# Side-chain swaps in a nanobody against holo-[acyl-carrier-protein] synthase

The target is holo-[acyl-carrier-protein] synthase: MAQILGIGTDIVECLRIAQMIERHGELFITRVYTPHEIQYCQSRKAATQHFAGRWAAKEAVLKALGTGWRKGISWRDIEIRNAPGGRPSVALRGGARDVVEQLGITEMHISISHCRSHATAYALAEGPDKGSDDEEDDDELDEL

The starting nanobody, numbered sequentially: EVQLVESGGGLVQAGGSLRLSCVASGITISDDRMAWYRQPPGNERDWVATIDPFSIHYADSVKGRFTVSRDNAKNTLYLQMNSLEPEDTATYYCWDNDNKIWGQGTLVTVSS

The predicted pose of the binder on its target:
């Protein structure tokens, strides 16, 4: 049975996301979202809800990591993707990937929901099976 | 040249307050992701707080006691530290994540 190493959740008002887009335009969009995420969200009806969902997912993932916004972690290091059929998943890179490897996280699971007014997300960080007979070398986890 | 210069550190009694400043020169920081870190004596540098135009986040150990803010007209980042505890003793550093620049640090000592 795999270990749960962390869990995170976030809720955000869609109005807050709409206001960030209105006030900051391209700065907000390109700072927070990858090109793939932008293309996906802008292709959907109610694009703001989808942007809000991804914001909440990125926050939830960060909380599940438990490290805060350490130097080297960027919003775009946490990319939300959709499989055919719409199931969300997350790809981690850069500083976020480094933290995942240091903590021994083997999978990051996410779930996203939204309505007109709010978006929410959950993230669950999974580690290796508890019943493993082989022990890996001890690694110290970095702390900032 | 681009510089970040922290000030406002010093000796304070437990329960007291201090306000740290980080003045940027050679760049405008209003759109940057800025952070405060601290390094307790003999320990590694720990994250304290991060601010960008869209969000503010705090380490759990300082949430509710510390407030990060910025004054764009003065090109200055602030850290208001309230209810200080001896465990808050550290050298505090300003970090600009966009430009990858550290300040030189300012020492805060909290006496019991």

Every structure and outcome here is a computed prediction, and no binding was measured.

## 1. D31N and R33Q

Q: In CDR1, D31 hydrogen-bonds through its backbone to target R31, while R33 lies against target W69 and bonds to the I73 backbone. Are D31N and R33Q together likely to harm binding?

A: No, they likely help, and this design becomes the running best. Both hydrogen bonds survive, although Q33 leaves W69. N31 reaches target L27, and binder N97 bonds to target S74. Neither swap can be credited alone.

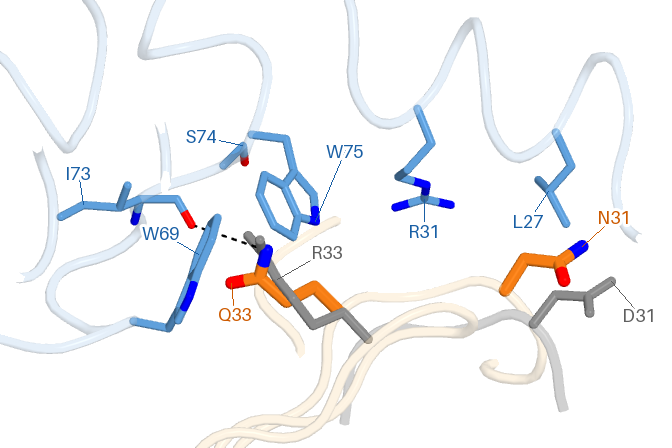
D31N and R33Q near target L27, R31, W69 and I73, with old side chains gray, new ones orange and target residues blue. Only one of the repeated predictions is pictured each time, with dashes for its possible hydrogen bonds; the text goes by what most predictions agree on, which may be fewer bonds.

## 2. T50W

Q: T50, in CDR2, rests against the target's loop residue W69 and hydrogen-bonds to its backbone. What does T50W do to affinity?

A: It reduces predicted affinity. The complex has no reliable placement, perhaps because a broad, rigid ring is hard to fit beside W69.

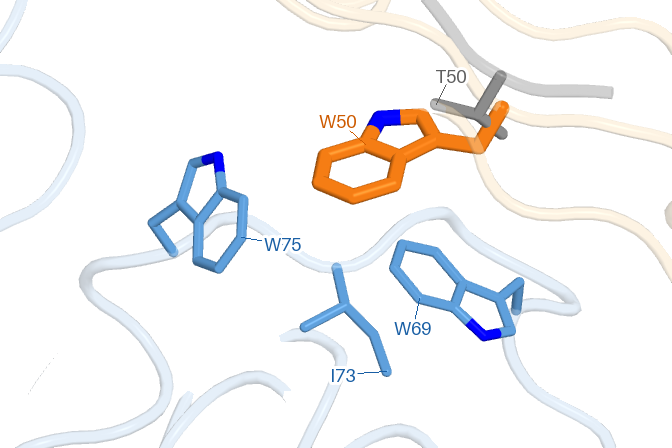
T50W with target W69, I73 and W75.

## 3. N97I and D98N

Q: In CDR3, N97 hydrogen-bonds to target S74, and D98 forms a salt bridge with target R31. What affinity change is expected from N97I plus D98N?

A: A large predicted decrease, with no dependable binding geometry. Isoleucine's side chain cannot hydrogen-bond and asparagine has no charge, so either loss could contribute.

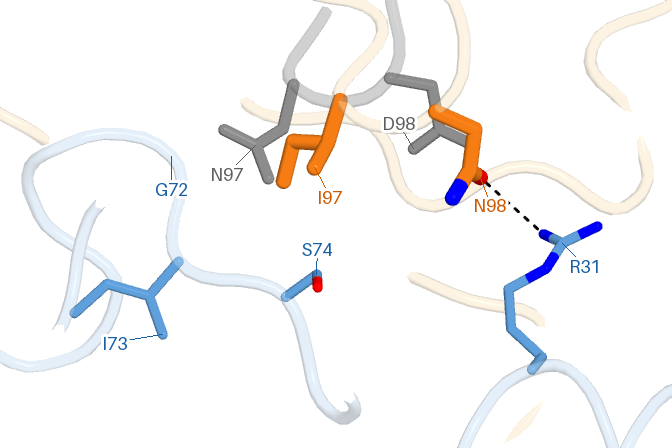
N97I and D98N with target R31, G72, I73 and S74.

## 4. D98L

Q: D98 pairs with R31, on a target helix. Any binding penalty from D98L?

A: Yes, a penalty is predicted. Leucine only grazes R31, apparently offering little in exchange for the salt bridge.

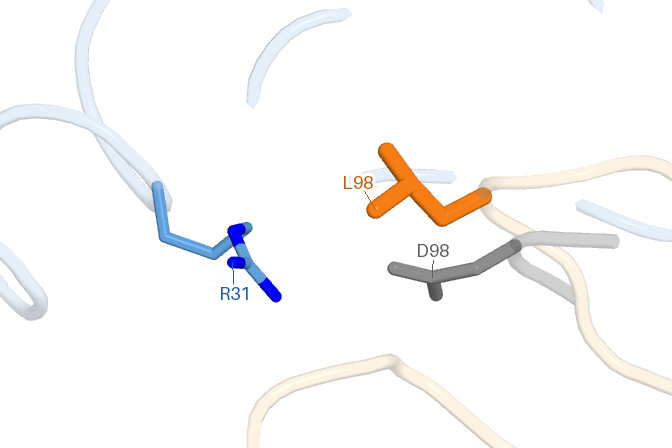
D98L beside target R31.

## 5. F54L

Q: F54, in CDR2, nestles among the target's helical residues M20, H24, L27, F28, R31, V32 and W55. Is the F54L variant a stronger or weaker binder than the running best?

A: Much weaker in the prediction, and its position on the target is uncertain. Leucine is hydrophobic too, but probably cannot fill this pocket as a flat aromatic ring does.

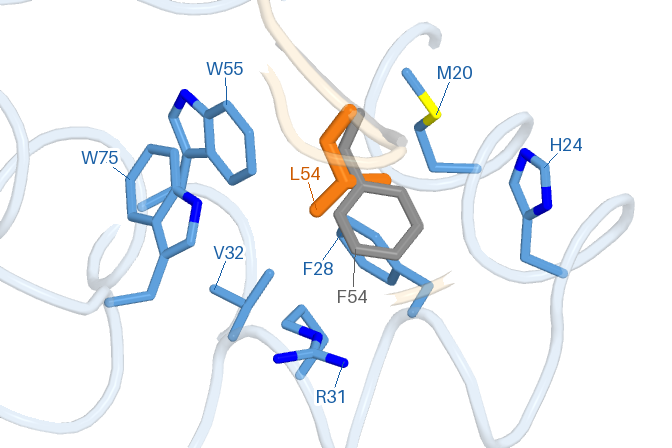
F54L among target M20, H24, F28, V32 and W55.

## 6. S55D and D98I

Q: The binder's S55, in CDR2, touches target W55, and D98 pairs with target R31. Are S55D and D98I together likely to be harmful?

A: Yes, likely very harmful. No trustworthy complex emerges. Removing the charge at 98 probably contributes, as with D98L, but the share due to S55D is unknown.

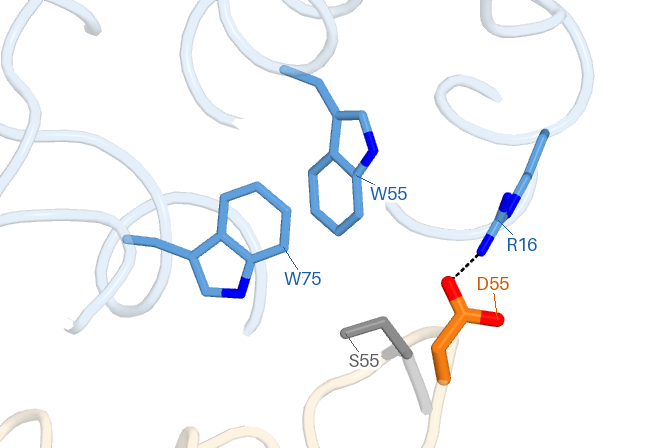
S55D with target R16, W55 and W75.

## 7. D32W and N97W

Q: The binder's D32, in CDR1, just brushes target R31, while N97 bonds to target S74. What do D32W and N97W do to affinity?

A: They sharply reduce predicted affinity and leave the binding mode unresolved. Two large rings replacing small polar groups may crowd the interface, though either alone might be responsible.

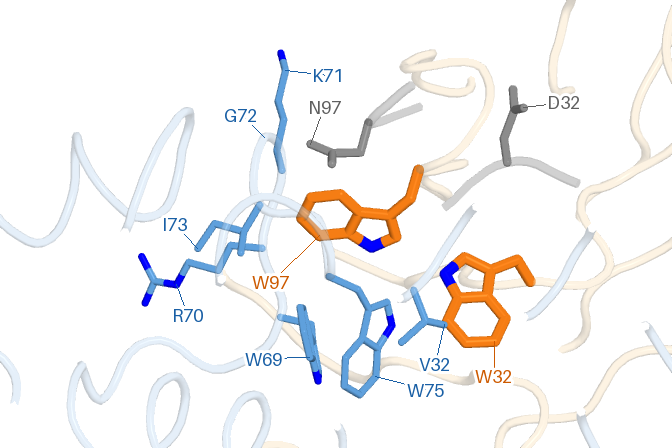
D32W and N97W near target V32, W69, G72 and I73.

## 8. K100D

Q: K100, in CDR3, makes only glancing contact with target G72. What is the expected affinity change for K100D?

A: A predicted decrease. D100 gains a salt bridge with target K71, but binder N97 loses its bond to target S74. The new charge pair may come at the cost of CDR3's fit against the target loop.

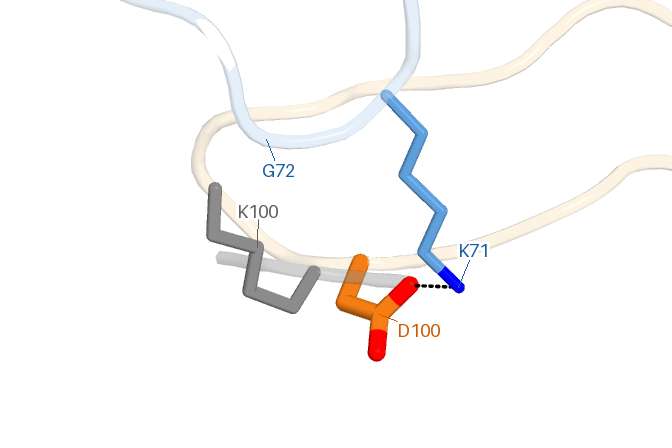
K100D with target K71 and G72.

## 9. F54I

Q: F54 occupies the pocket lined by target M20, F28, W55 and their neighbors. Any binding penalty from F54I?

A: Yes, a heavy predicted penalty, with no convincing docked arrangement. Isoleucine fares like leucine, suggesting that the pocket needs the ring's size and shape as well as its hydrophobicity.

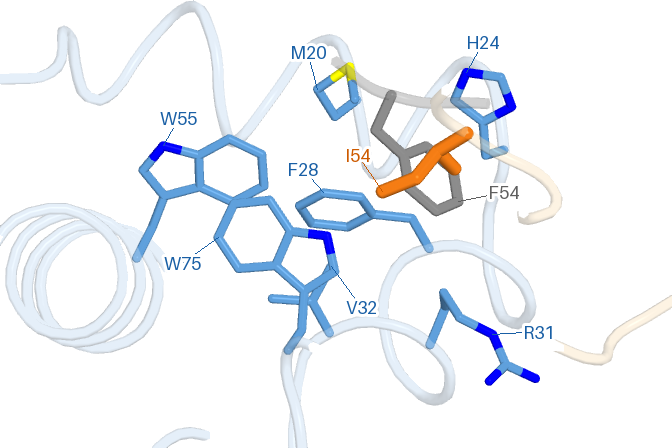
F54I among target M20, H24, F28, V32 and W55.

## 10. D98M

Q: D98 supplies the negative charge opposite target R31. Does D98M bind more strongly or more weakly than the running best?

A: More weakly, by prediction. Methionine does lie against R31, but that contact seems unable to replace the charge pair.

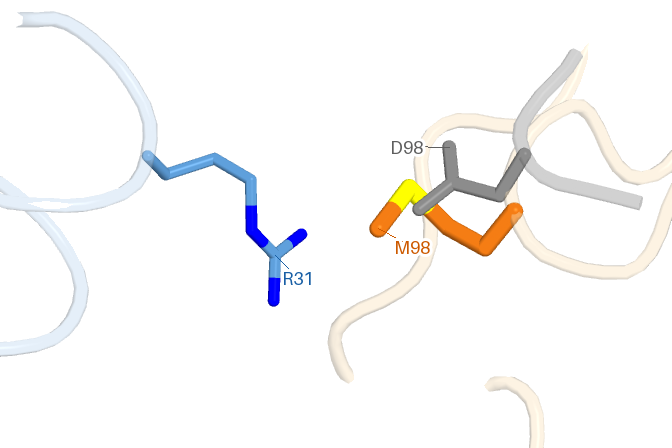
D98M beside target R31.

## 11. P53A and K100Q

Q: P53, in CDR2, lightly touches target H24, as K100 does target G72. Are P53A and K100Q together likely to hurt binding?

A: Yes, likely a great deal, and the nanobody cannot be placed with confidence. Such faint contacts don't explain the drop. Proline may hold neighboring F54 in position, but its role isn't isolated here.

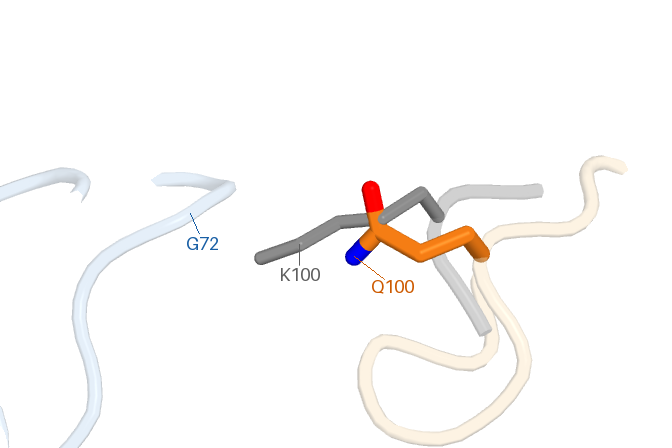
K100Q beside target G72.

## 12. D98E

Q: D98 still holds its salt bridge to target R31. What does D98E do to affinity?

A: It raises predicted affinity, giving a new running best. Glutamate keeps the bridge and also lies along R31, so its extra carbon probably allows both packing and charge pairing. At target W69, binder Q33 gains contact and framework Y37 gains a backbone hydrogen bond, while T50 loses one.

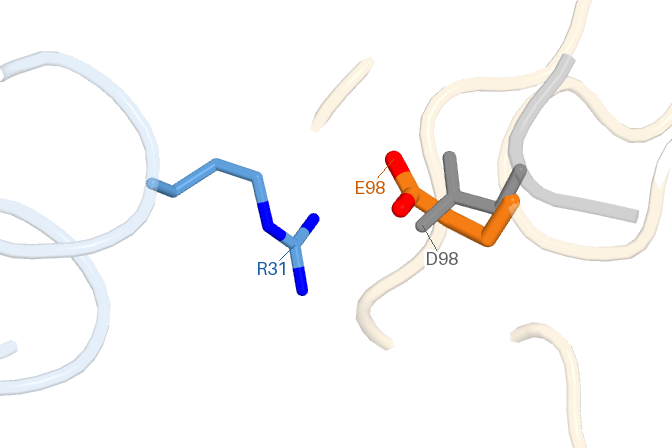
D98E beside target R31.

## 13. D52V

Q: D52, in CDR2, hydrogen-bonds to target W75. What affinity change is expected from D52V?

A: A large predicted decrease. Valine sits against target W69 and W75 but cannot make aspartate's bond. Other contacts shift: binder P53 gains some, while Q33 and Y37 lose their links to W69, and N31 leaves target L27. Aspartate's bond may keep the whole interface aligned.

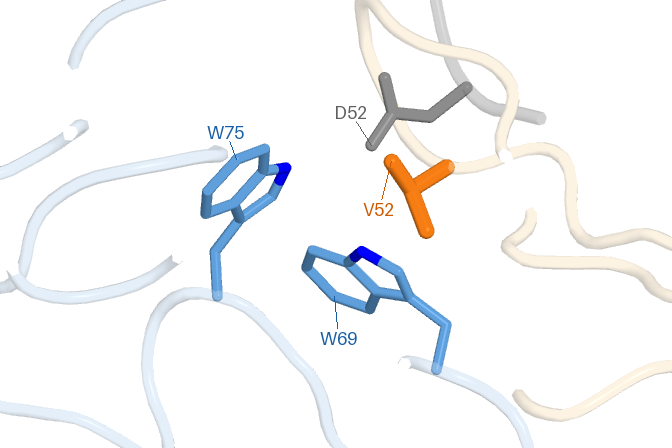
D52V with target W69 and W75.

## 14. T50K

Q: T50 now rests against target W69 without a hydrogen bond. Any binding penalty from T50K?

A: None; it is a large predicted bonus, and this design becomes the running best. K50 also lies against W69. Binder Q33 bonds to the target's I73 backbone, while binder W47 and H57 lose hydrogen bonds to W69. These contacts don't explain so large a gain, though a slender, flexible lysine may follow the ring's surface where tryptophan could not.

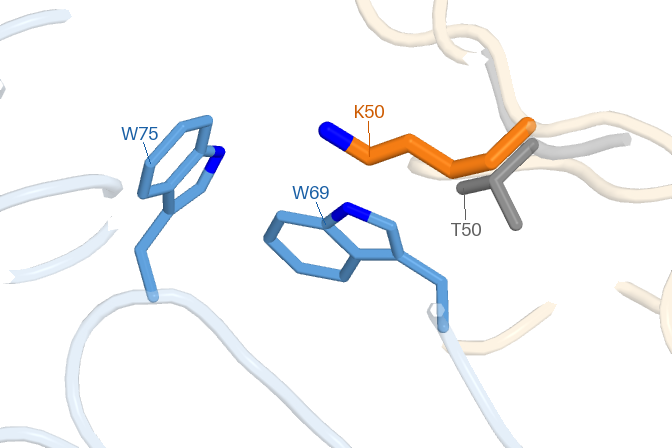
T50K with target W69 and W75.

## 15. N31S and S55D

Q: The binder's N31 touches target L27 and bonds through its backbone to target R31, while S55 rests on target W55. Is the N31S plus S55D variant stronger or weaker than the running best?

A: Weaker, according to the prediction. S31 keeps both contacts. D55 stays against W55 and forms a salt bridge with target R16, but sits near the negative target E59. Binder Y37 loses its hold on target R70 and K71, although W47 and H57 each gain a contact. Charge repulsion may contribute, but neither swap is tested alone.

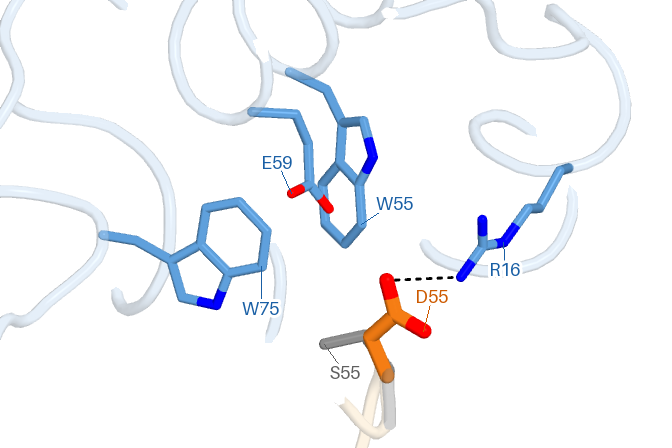
S55D with target R16, W55 and E59.

## 16. P53L

Q: P53 skims target H24 and L27. Is P53L likely to harm binding?

A: Yes, it is likely harmful. Leucine presses against both residues, but binder F54 loses contact with L27. Extra bulk, or the loss of proline's rigidity, may unsettle the ring in its pocket.

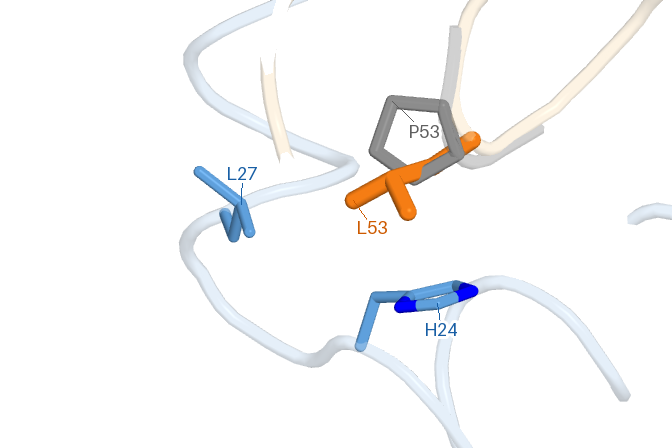
P53L with target H24 and L27.

## What this target wants from a binder

The best overall is design 14, which carries D31N, R33Q, D98E and T50K and is predicted to bind far better than the start, with a confidently modelled interface.

Its sequence: EVQLVESGGGLVQAGGSLRLSCVASGITISNDQMAWYRQPPGNERDWVAKIDPFSIHYADSVKGRFTVSRDNAKNTLYLQMNSLEPEDTATYYCWDNENKIWGQGTLVTVSS

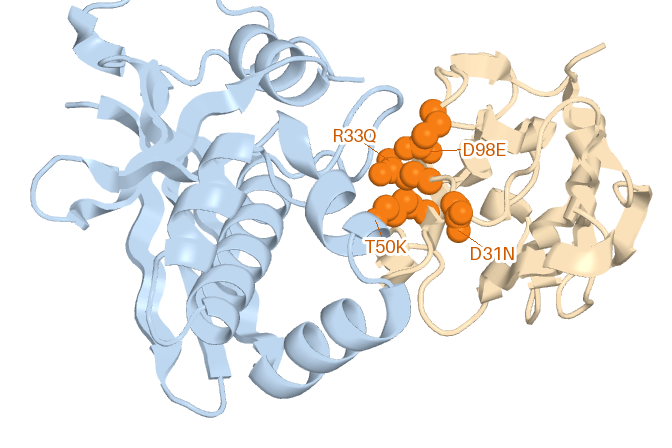
The final complex, with the target pale blue, the binder pale orange and the side chains changed from the start as orange spheres.

On the target's helices, the predictions favor an aromatic F54 in the hydrophobic pocket, with proline before it and D52 hydrogen-bonding to target W75. Opposite target R31, they favor an acid at binder position 98, preferably glutamate. N31 and Q33 are favored as a pair.

Along the target loop, they favor a long, flexible K50 against W69. The best design also keeps a polar N97 bonding to target G72, I73 and S74. Framework residues Y37, W47 and W102, along with W95 in CDR3, cover target G68 to K71, and binder H57 bonds to target E59, though none of these five was varied.

The predictions argue against leucine or isoleucine at binder position 54, valine at 52, uncharged residues at 98, tryptophan at 50 and leucine at 53. Acids at 55 and 100 also call for caution: both can form new salt bridges, yet every design carrying one is predicted to bind more weakly than the design it came from.